# An antibody against acyl carrier protein, change by change

One serine stands out on this target, an acyl carrier protein from Hyphomicrobiales: it lies in the motif where such proteins usually carry their phosphopantetheine arm.

Target: MQLYDVVAGVLKIDPSDLCEQSNALNTPNWDSLRHIELMLAVETTFGANFSMAEMVSMQDLGDMRKLLEVKGVKFDDSEPIRLSA

Starting antibody Fv: VH: EVQLVESGGVVVQPGGSLRLSCAASGFTFSRNLMSWVRQAPGKGLEWVSLISWNEGFAYYADSVKGRFTISRDNSKNSLYLQMSSLRAEDTALYYCASINLEIPEEEIDVMGVWGKGTTVTVSS VL: DIQMTQSPSSLSASVGDRVTITCQASQVIRYFLNWYQQKPGKAPKLLIYDASNLLTGVPSRFSGSGSGTDFTFTISSLQPEDIATYYCQQDYSAPLTFGPGTKVDIK

The predicted pose of the binder on its target:
């Protein structure tokens, strides 16, 4: 289960184009509707629960990954973390 | 020093307009969810509005929807509340607050930062 | 909208007493419930987030518990500086809502 694949699936983009700094300002198709859709997809995929405040506070995928780790999610060792595109 | 300072509260007539400002310092304003909360004299807390870091989301209490507009300018570390069609029941102390509490542990120290408030009085 | 209620509306207790305040949401909010303290003439201060997590620097006599719709806030041994009004608040969904507050006084 890889974070970039889930997000890219919702945004309809290539997961190789995502990095930890990817956000709504620098990533194609990432508008307010898709942001809510990807947060819900992430909840379902990783078994996490987000408040509305948490959903709207996420700036980039790095923040999202940190929040998921705080909620007890363990990421697959096979996912390469990219710090920039 | 972490600080939020509200300004712009005055006495205004019903039907009038007013803009509140909130200046932030001592923390990374652009990484925080920002909110307005008000308290009428002798009453409890009432959430007014909330805005995301990039203004992609803005939410309002039903009592102010359509009359108030929240905005922010991250380059000026400032939060705003544009109020219109003011009513007597909008009379309150208006607080600026940061409410983002679950996003990275380094930012937990700025969670729950509140200003001292600015008073809006709507009086005929 | 999710309405929040609190009980009691006010209480008086002696220094050293255990104080319990309850908060109820009109809909399930899981654990997304915060507790605030407001001392007279001051801005509110967050004490507890996500029902049970004590903010750094908040005395350990404060605690919270609950999930779903029913939540409890406890001061294990009331101190004079705990005179305040305490509010619960949900951030599960917009609009965010506060409970009506519980005023705590010393006898």
């Amino acid at each position: 289960m890889q974070l970039y694949d889930v997000v890219a699936g919702v945004l309809k983009i290539d997961p190789s184009d995502l990095c930890e700094q990817s956000n709504a300002l620098n990533t194609p198709n990432w508008d307010s509707l898709r942001h809510i859709e990807l947060m819900l997809a992430v909840e379902t995929t990783f078994g996490a629960n987000f408040s509305m405040a948490e959903m709207v506070s996420m700036q980039d995928l790095g923040d999202m990954r940190k929040l998921l780790e705080v909620k007890g999610v363990k990421f697959d060792d096979s996912e390469p973390i990219r710090l920039s595109a | 020093e972490v600080q939020l300072v509200e300004s712009g509260g005055v006495v205004v007539q019903p039907g009038g307009s007013l803009r509140l400002s909130c200046a932030a310092s001592g923390f990374t304003f652009s990484r925080n969810l920002m909110s307005w909360v008000r308290q009428a004299p002798g009453k409890g807390l009432e959430w007014v509005s909330l805005i995301s870091w990039n203004e992609g989301f803005a939410y309002y209490a039903d009592s102010v929807k359509g009359r108030f507009t929240i905005s922010r300018d991250n380059s000026k570390n400032s939060l705003y509340l544009q109020m219109s069609s003011l009513r007597a029941e909008d009379t309150a102390l208006y607080y600026c607050a940061s409410i983002n509490l679950e996003i990275p542990e380094e930012e937990i120290d700025v969670m729950g930062v509140w200003g001292k408030g600015t008073t809006v009085t709507v009086s005929s | 909208d999710i309405q929040m209620t609190q009980s009691p509306s006010s209480l008086s207790a002696s220094v050293g007493d255990r104080v319990t305040i309850t908060c109820q949401a009109s809909q399930v909010i899981r654990y997304f419930l915060n507790w605030y303290q407001q001392k007279p003439g001051k801005a509110p201060k967050l004490l507890i987030y996500d029902a049970s997590n004590l903010l750094t620097g908040v005395p350990s006599r404060f605690s919270g518990s609950g999930s779903g719709t029913d939540f409890t806030f406890t001061i294990s041994s009331l101190q004079p500086e705990d005179i305040a009004t305490y509010y619960c608040q949900q951030d599960y969904s917009a609009p965010l809502t506060f409970g009506p507050g519980t005023k705590v006084d010393i006898k």

Every structure and outcome here comes from computation, with no binding measured. HC and LC mark the antibody's heavy- and light-chain residues, numbered sequentially along each chain; unprefixed residues, like that serine, S32, are the target's. Each round modifies the incumbent, the best design so far.

## Round 1: HC N100->D, LC F32->L

HC N100 has no steady contact, while LC F32, in CDR-L1, rests against N49, F50 and S51. Will aspartate and leucine serve? The variant ranks far lower and cannot be placed reliably. Leucine may cover that loop poorly, but either change could be responsible.

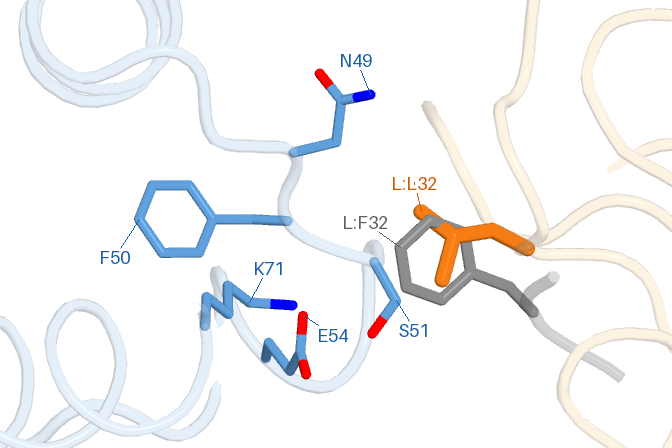
LC F32->L near N49, F50 and S51, with old side chains gray, new ones orange and target residues blue. The close-ups each come from a single predicted structure, whose polar contacts are dashed; the text follows the consensus of the predictions, so the two can differ.

## Round 2: HC N32->L, G56->R, F57->W, E102->Y

In CDR-H2, HC G56 hydrogen-bonds to S32 through its backbone, and HC F57 touches S32, H35, I36 and V56. HC N32 grazes Q59; HC E102 meets the similarly charged E54. What does added bulk do? The predicted effect is strongly negative. With no dependable pose, crowding is only a guess.

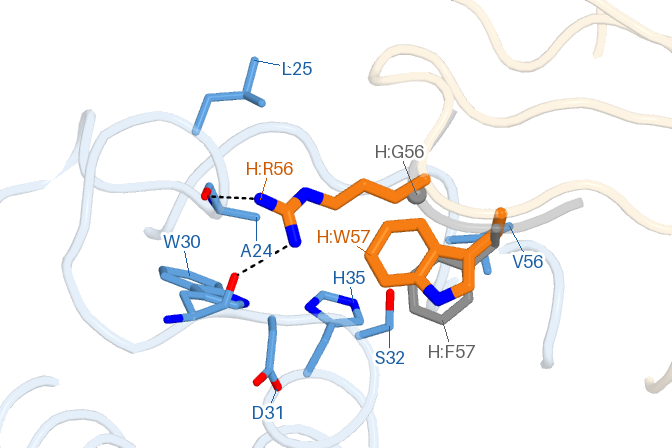
HC F57->W and G56->R near S32, H35 and V56.

## Round 3: LC Y31->F, F32->N

LC Y31 hydrogen-bonds to K71, and LC F32 covers the N49 loop. What if one loses its hydroxyl and the other its ring? This is a much poorer predicted binder, its placement uncertain. Both losses plausibly matter.

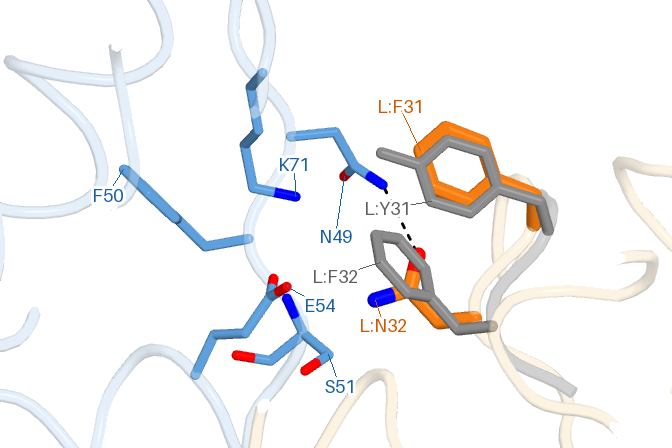
LC F32->N and Y31->F near N49, F50 and K71.

## Round 4: HC I103->Y, LC L96->F

HC I103, in CDR-H3, touches M58, D63 and L67; LC L96, in CDR-L3, touches M52. How do rings fare here? The design ranks far higher and becomes the incumbent. The tyrosine lies against K66, L67 and V70, the phenylalanine covers M52 and A53, and LC A94 reaches M52. Broader nonpolar packing may outweigh HC W53's lost hydrogen bond to M58, though neither change is isolated.

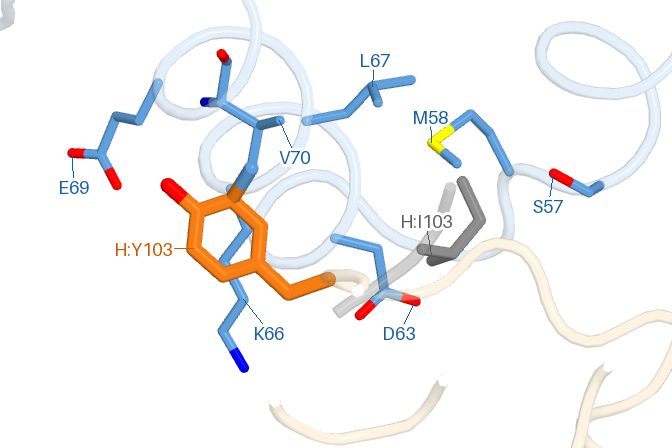
HC I103->Y near K66, L67 and V70.

## Round 5: HC R31->F, L50->Q

HC R31, in CDR-H1, forms a salt bridge with D63 and both packs against and hydrogen-bonds to Q59. HC L50 brushes V56. Can they swap polar and nonpolar character? Predicted binding falls sharply, and no convincing complex emerges. A ring may suit the acidic patch poorly, or glutamine may disturb local packing.

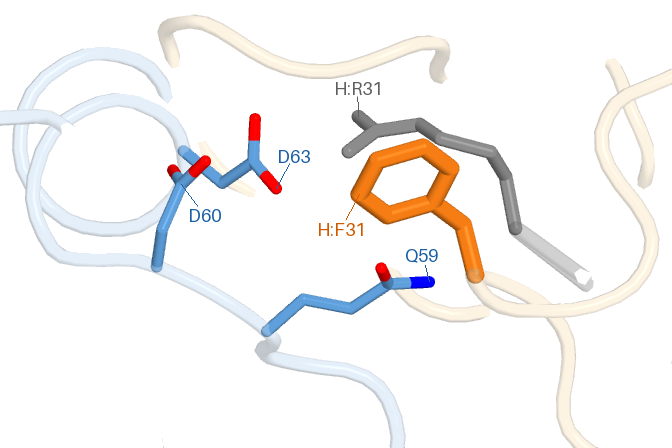
HC R31->F, laid onto the earlier design's pose, near Q59, D60 and D63.

## Round 6: HC R31->T, LC Y92->S

HC R31 engages Q59 and D63; LC Y92 bonds to M52 backbone to backbone. Are small hydroxyl side chains enough? The variant ranks lower. Serine keeps the backbone bond, but threonine only packs on Q59, so its lost polar contacts may contribute.

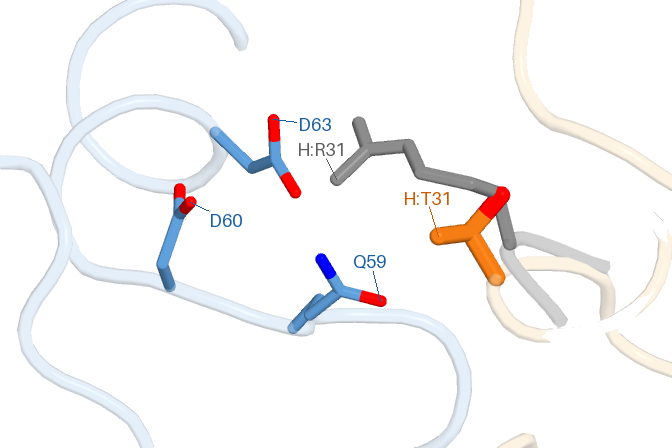
HC R31->T near Q59, D60 and D63.

## Round 7: HC R31->T, F57->Y

What happens when threonine again replaces HC R31 beside Q59 and D63, and HC F57 gains a hydroxyl beside H35 and I36? The predicted effect is heavily negative. No trustworthy pose remains to apportion blame.

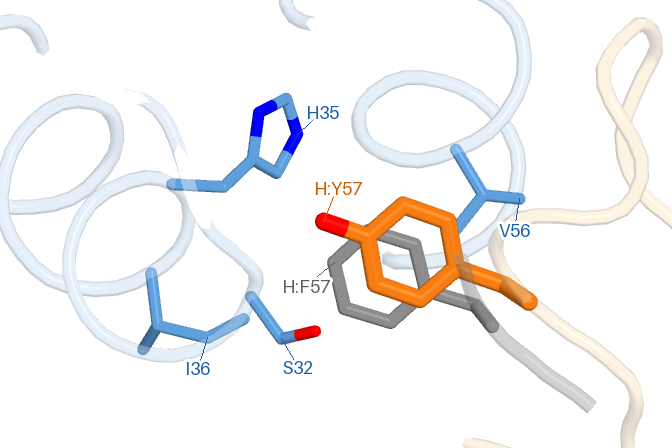
HC F57->Y near S32, H35, I36 and V56.

## Round 8: HC L50->V, G56->M

HC L50 only skims V56, and HC G56 offers S32 just its backbone. What follows from shrinking one and extending the other? We get a better predicted binder, and both changes stay. Valine makes no steady contact, methionine lies across D31, S32 and H35, and HC R31 adds a salt bridge to D60. Methionine probably covers surface that glycine left open.

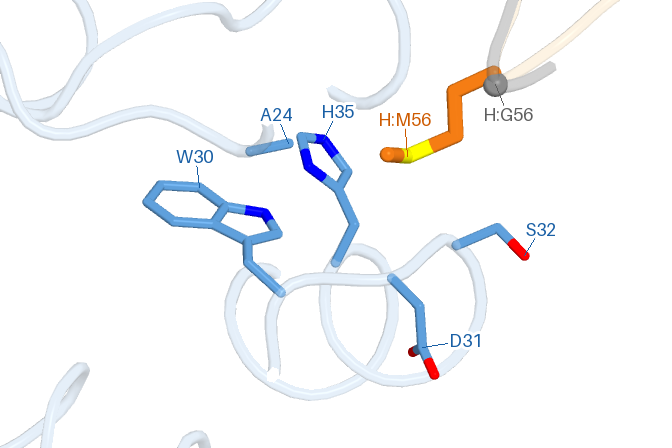
HC G56->M near D31, S32 and H35.

## Round 9: HC N54->I, F57->V, Y59->I, E106->Q

HC N54 touches L25, HC F57 the H35 patch, and HC Y59 both M52 and V56; HC E106 has no steady partner. Can branched side chains do this packing? The variant ranks much lower. L25 stays covered, but valine retains only V56 and HC I59 only M52, suggesting the rings supplied useful reach.

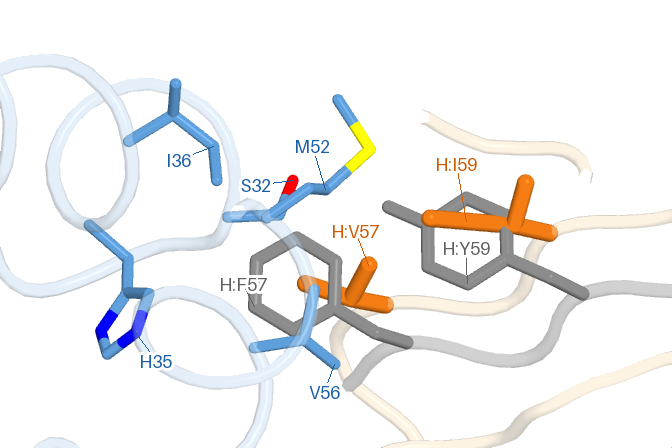
HC F57->V and Y59->I near H35, I36, M52 and V56.

## Round 10: HC R31->K, E106->G, M111->N, LC A94->V

HC R31 engages Q59, D60 and D63, and LC A94 touches M52; HC E106 and HC M111 lack steady contacts. Where does this combination land? Its predicted effect is positive, making it the incumbent. Lysine keeps only the backbone bond to Q59, valine scarcely meets M52, and the other two remain unengaged. Contacts do not explain the gain, but the salt bridges appear dispensable here.

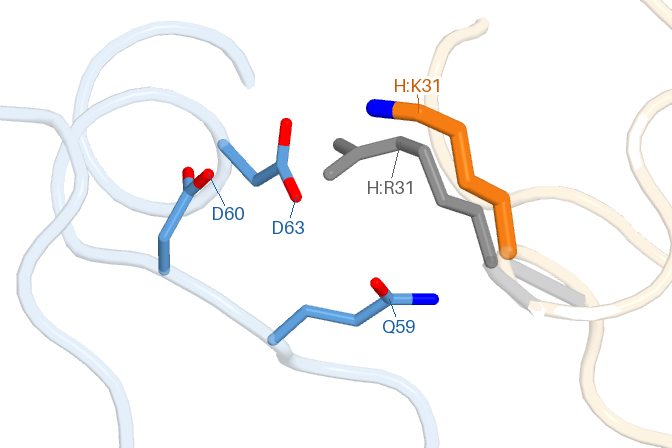
HC R31->K near Q59, D60 and D63.

## Round 11: HC F57->Y, LC Y31->V

HC F57 occupies the H35 patch and LC Y31 bonds to K71. What if the first gains a hydroxyl and the second becomes valine? The result is a poorer predicted binder. Tyrosine keeps the packing and adds a hydrogen bond to S32's backbone, while valine loses K71, perhaps the greater cost.

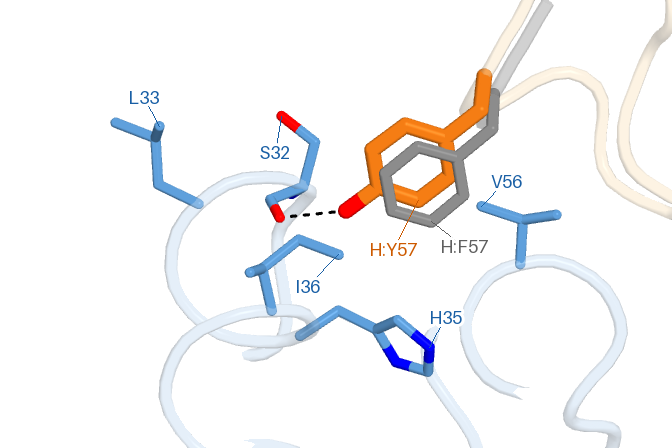
HC F57->Y near S32, L33, H35 and I36.

## Round 12: HC S52->T, L101->E, LC Y31->F, Y92->F

HC S52 grazes V56, HC L101 packs on E54 and S57, LC Y31 bonds to K71, and LC Y92 to M52's backbone. How does the target take these four changes? The design ranks far lower. Threonine packs on V56 and the M52 bond survives, but the K71 bond goes and glutamate sits beside E54. Charge repulsion is a likely contributor.

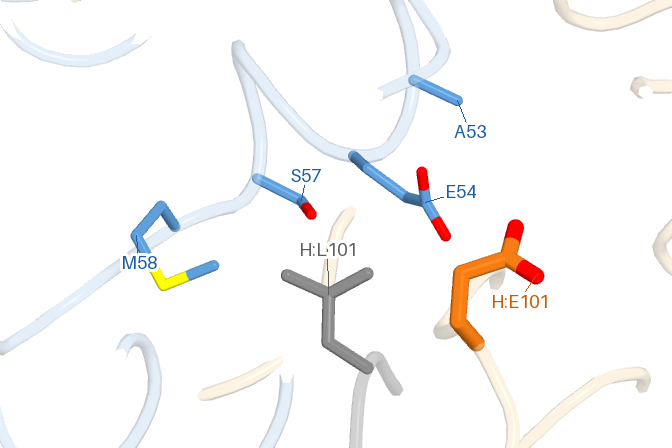
HC L101->E near A53, E54 and S57.

## Round 13: HC S30->R, P104->W

HC S30 hardly reaches Q59, and HC P104 has no steady contact. Do larger side chains find partners? Predicted binding is essentially unchanged, so the incumbent stays. Arginine still only grazes Q59 and tryptophan finds nothing lasting.

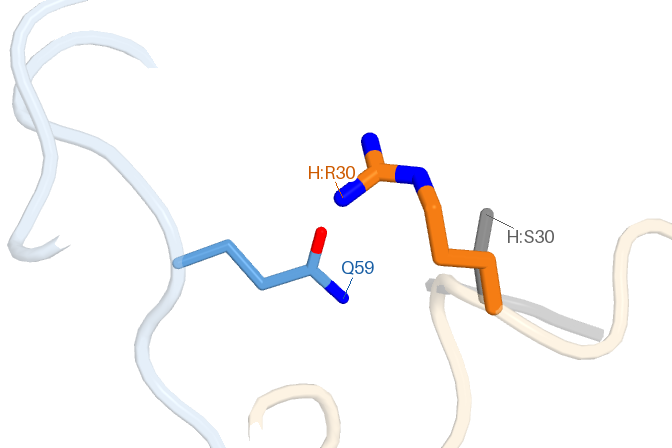
HC S30->R near Q59.

## Round 14: HC F57->V, Y103->W

HC F57 spans S32, H35, I36 and V56, while HC Y103 by now has no steady contact. What comes of shifting bulk between them? This is a far poorer predicted binder. Tryptophan reaches D63, K66 and L67, but valine again holds only V56, probably leaving the H35 patch underfilled.

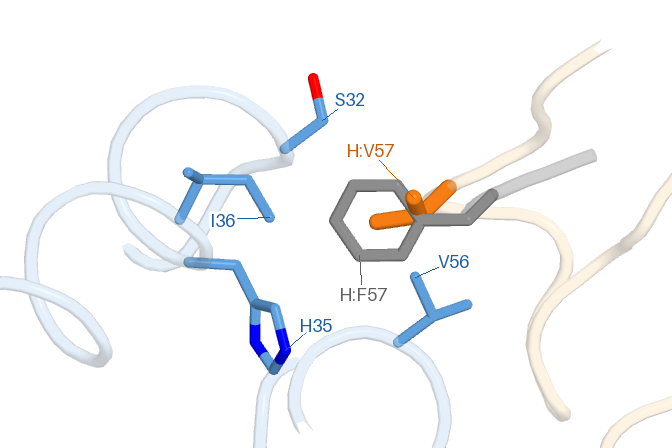
HC F57->V near S32, H35, I36 and V56.

## Round 15: HC P104->R, LC F32->T

HC P104 is unengaged, and LC F32 covers N49, F50 and S51. Will arginine and threonine do? The predicted effect is sharply negative. Arginine finds no steady partner and threonine keeps only S51. As in rounds 1 and 3, losing this ring accompanies a large drop, though never as a lone change.

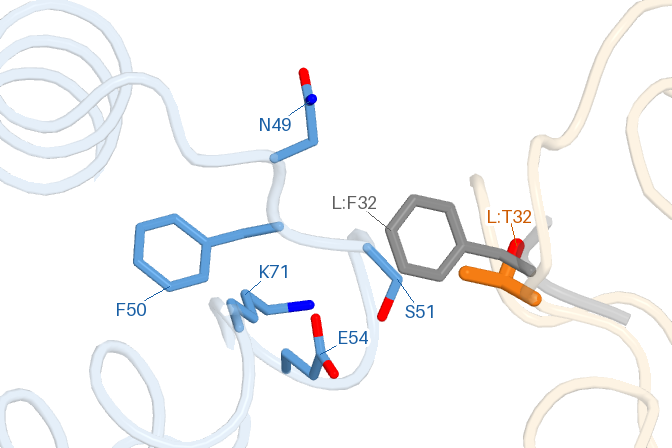
LC F32->T near N49, F50 and S51.

## Round 16: HC F57->L, Y103->I, LC D91->E, S93->R

HC F57 fills the H35 patch, HC Y103 is unengaged, LC D91 packs on A53 and bonds to its backbone, and LC S93 brushes M52. What do these replacements yield? The variant ranks about level, and the incumbent stands. Leucine keeps S32, H35 and V56, isoleucine touches K66, glutamate preserves the A53 contacts, and arginine grazes F50 and M52. Leucine seemingly has reach that valine lacks.

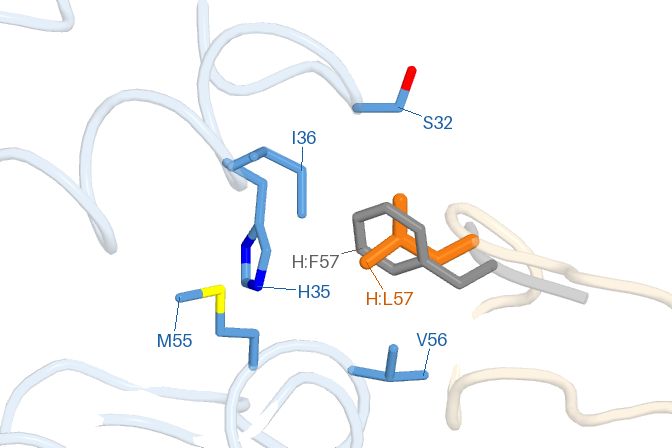
HC F57->L near S32, H35, I36 and V56.

## Round 17: HC Y59->R, LC Y31->R

HC Y59 packs on V56 and LC Y31 bonds to K71. Can arginine replace both? The design ranks lower. Neither arginine holds a contact, plausibly because V56 is nonpolar and K71 is itself positive.

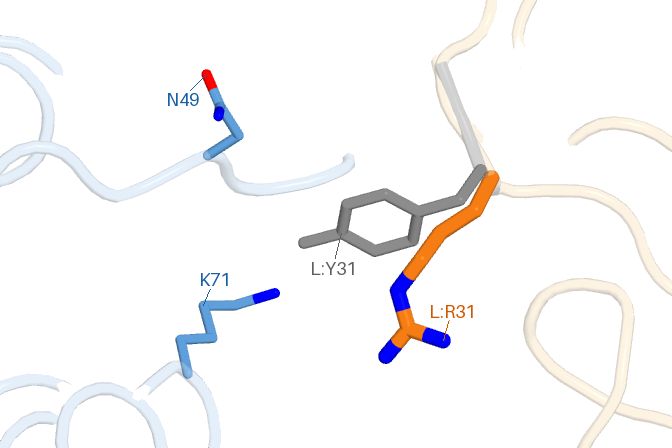
LC Y31->R near N49 and K71.

## What this target wants

The best design is the incumbent from round 10, which also carries the changes from rounds 4 and 8. It is a far better predicted binder than the start, with a confidently modelled interface.

Final design: VH: EVQLVESGGVVVQPGGSLRLSCAASGFTFSKNLMSWVRQAPGKGLEWVSVISWNEMFAYYADSVKGRFTISRDNSKNSLYLQMSSLRAEDTALYYCASINLEYPEGEIDVNGVWGKGTTVTVSS VL: DIQMTQSPSSLSASVGDRVTITCQASQVIRYFLNWYQQKPGKAPKLLIYDASNLLTGVPSRFSGSGSGTDFTFTISSLQPEDIATYYCQQDYSVPFTFGPGTKVDIK

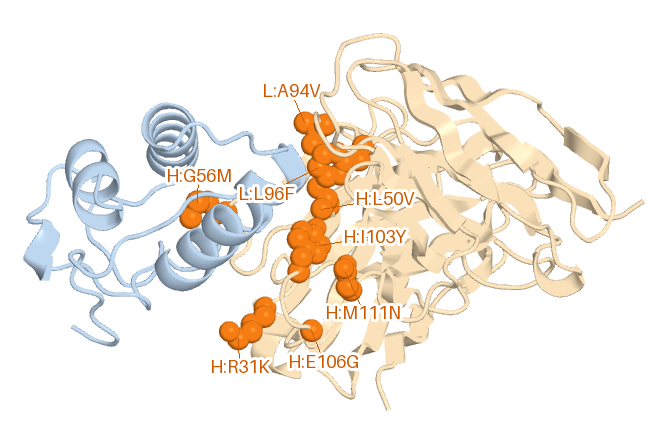
The final complex, target pale blue and binder pale orange, with side chains that differ from the start as orange spheres.

The predictions favor broad, mostly nonpolar coverage: phenylalanine at HC 57 against H35, I36 and V56, with leucine apparently tolerated; methionine at HC 56 over D31 and S32; and phenylalanines at LC 32 on the N49 loop and LC 96 on M52 and A53. They also favor tyrosines at HC 59 for V56 and LC 31 for K71. HC W53 covers L25 and Q59, and backbone hydrogen bonds from HC 31, LC 91 and LC 92 complete the interface, with lysine or arginine preferred at HC 31.

They disfavor small side chains at HC 57 and LC 32, an acid at HC 101 beside E54, and removing the LC 31 tyrosine. Because changes always come in groups, each preference remains an inference.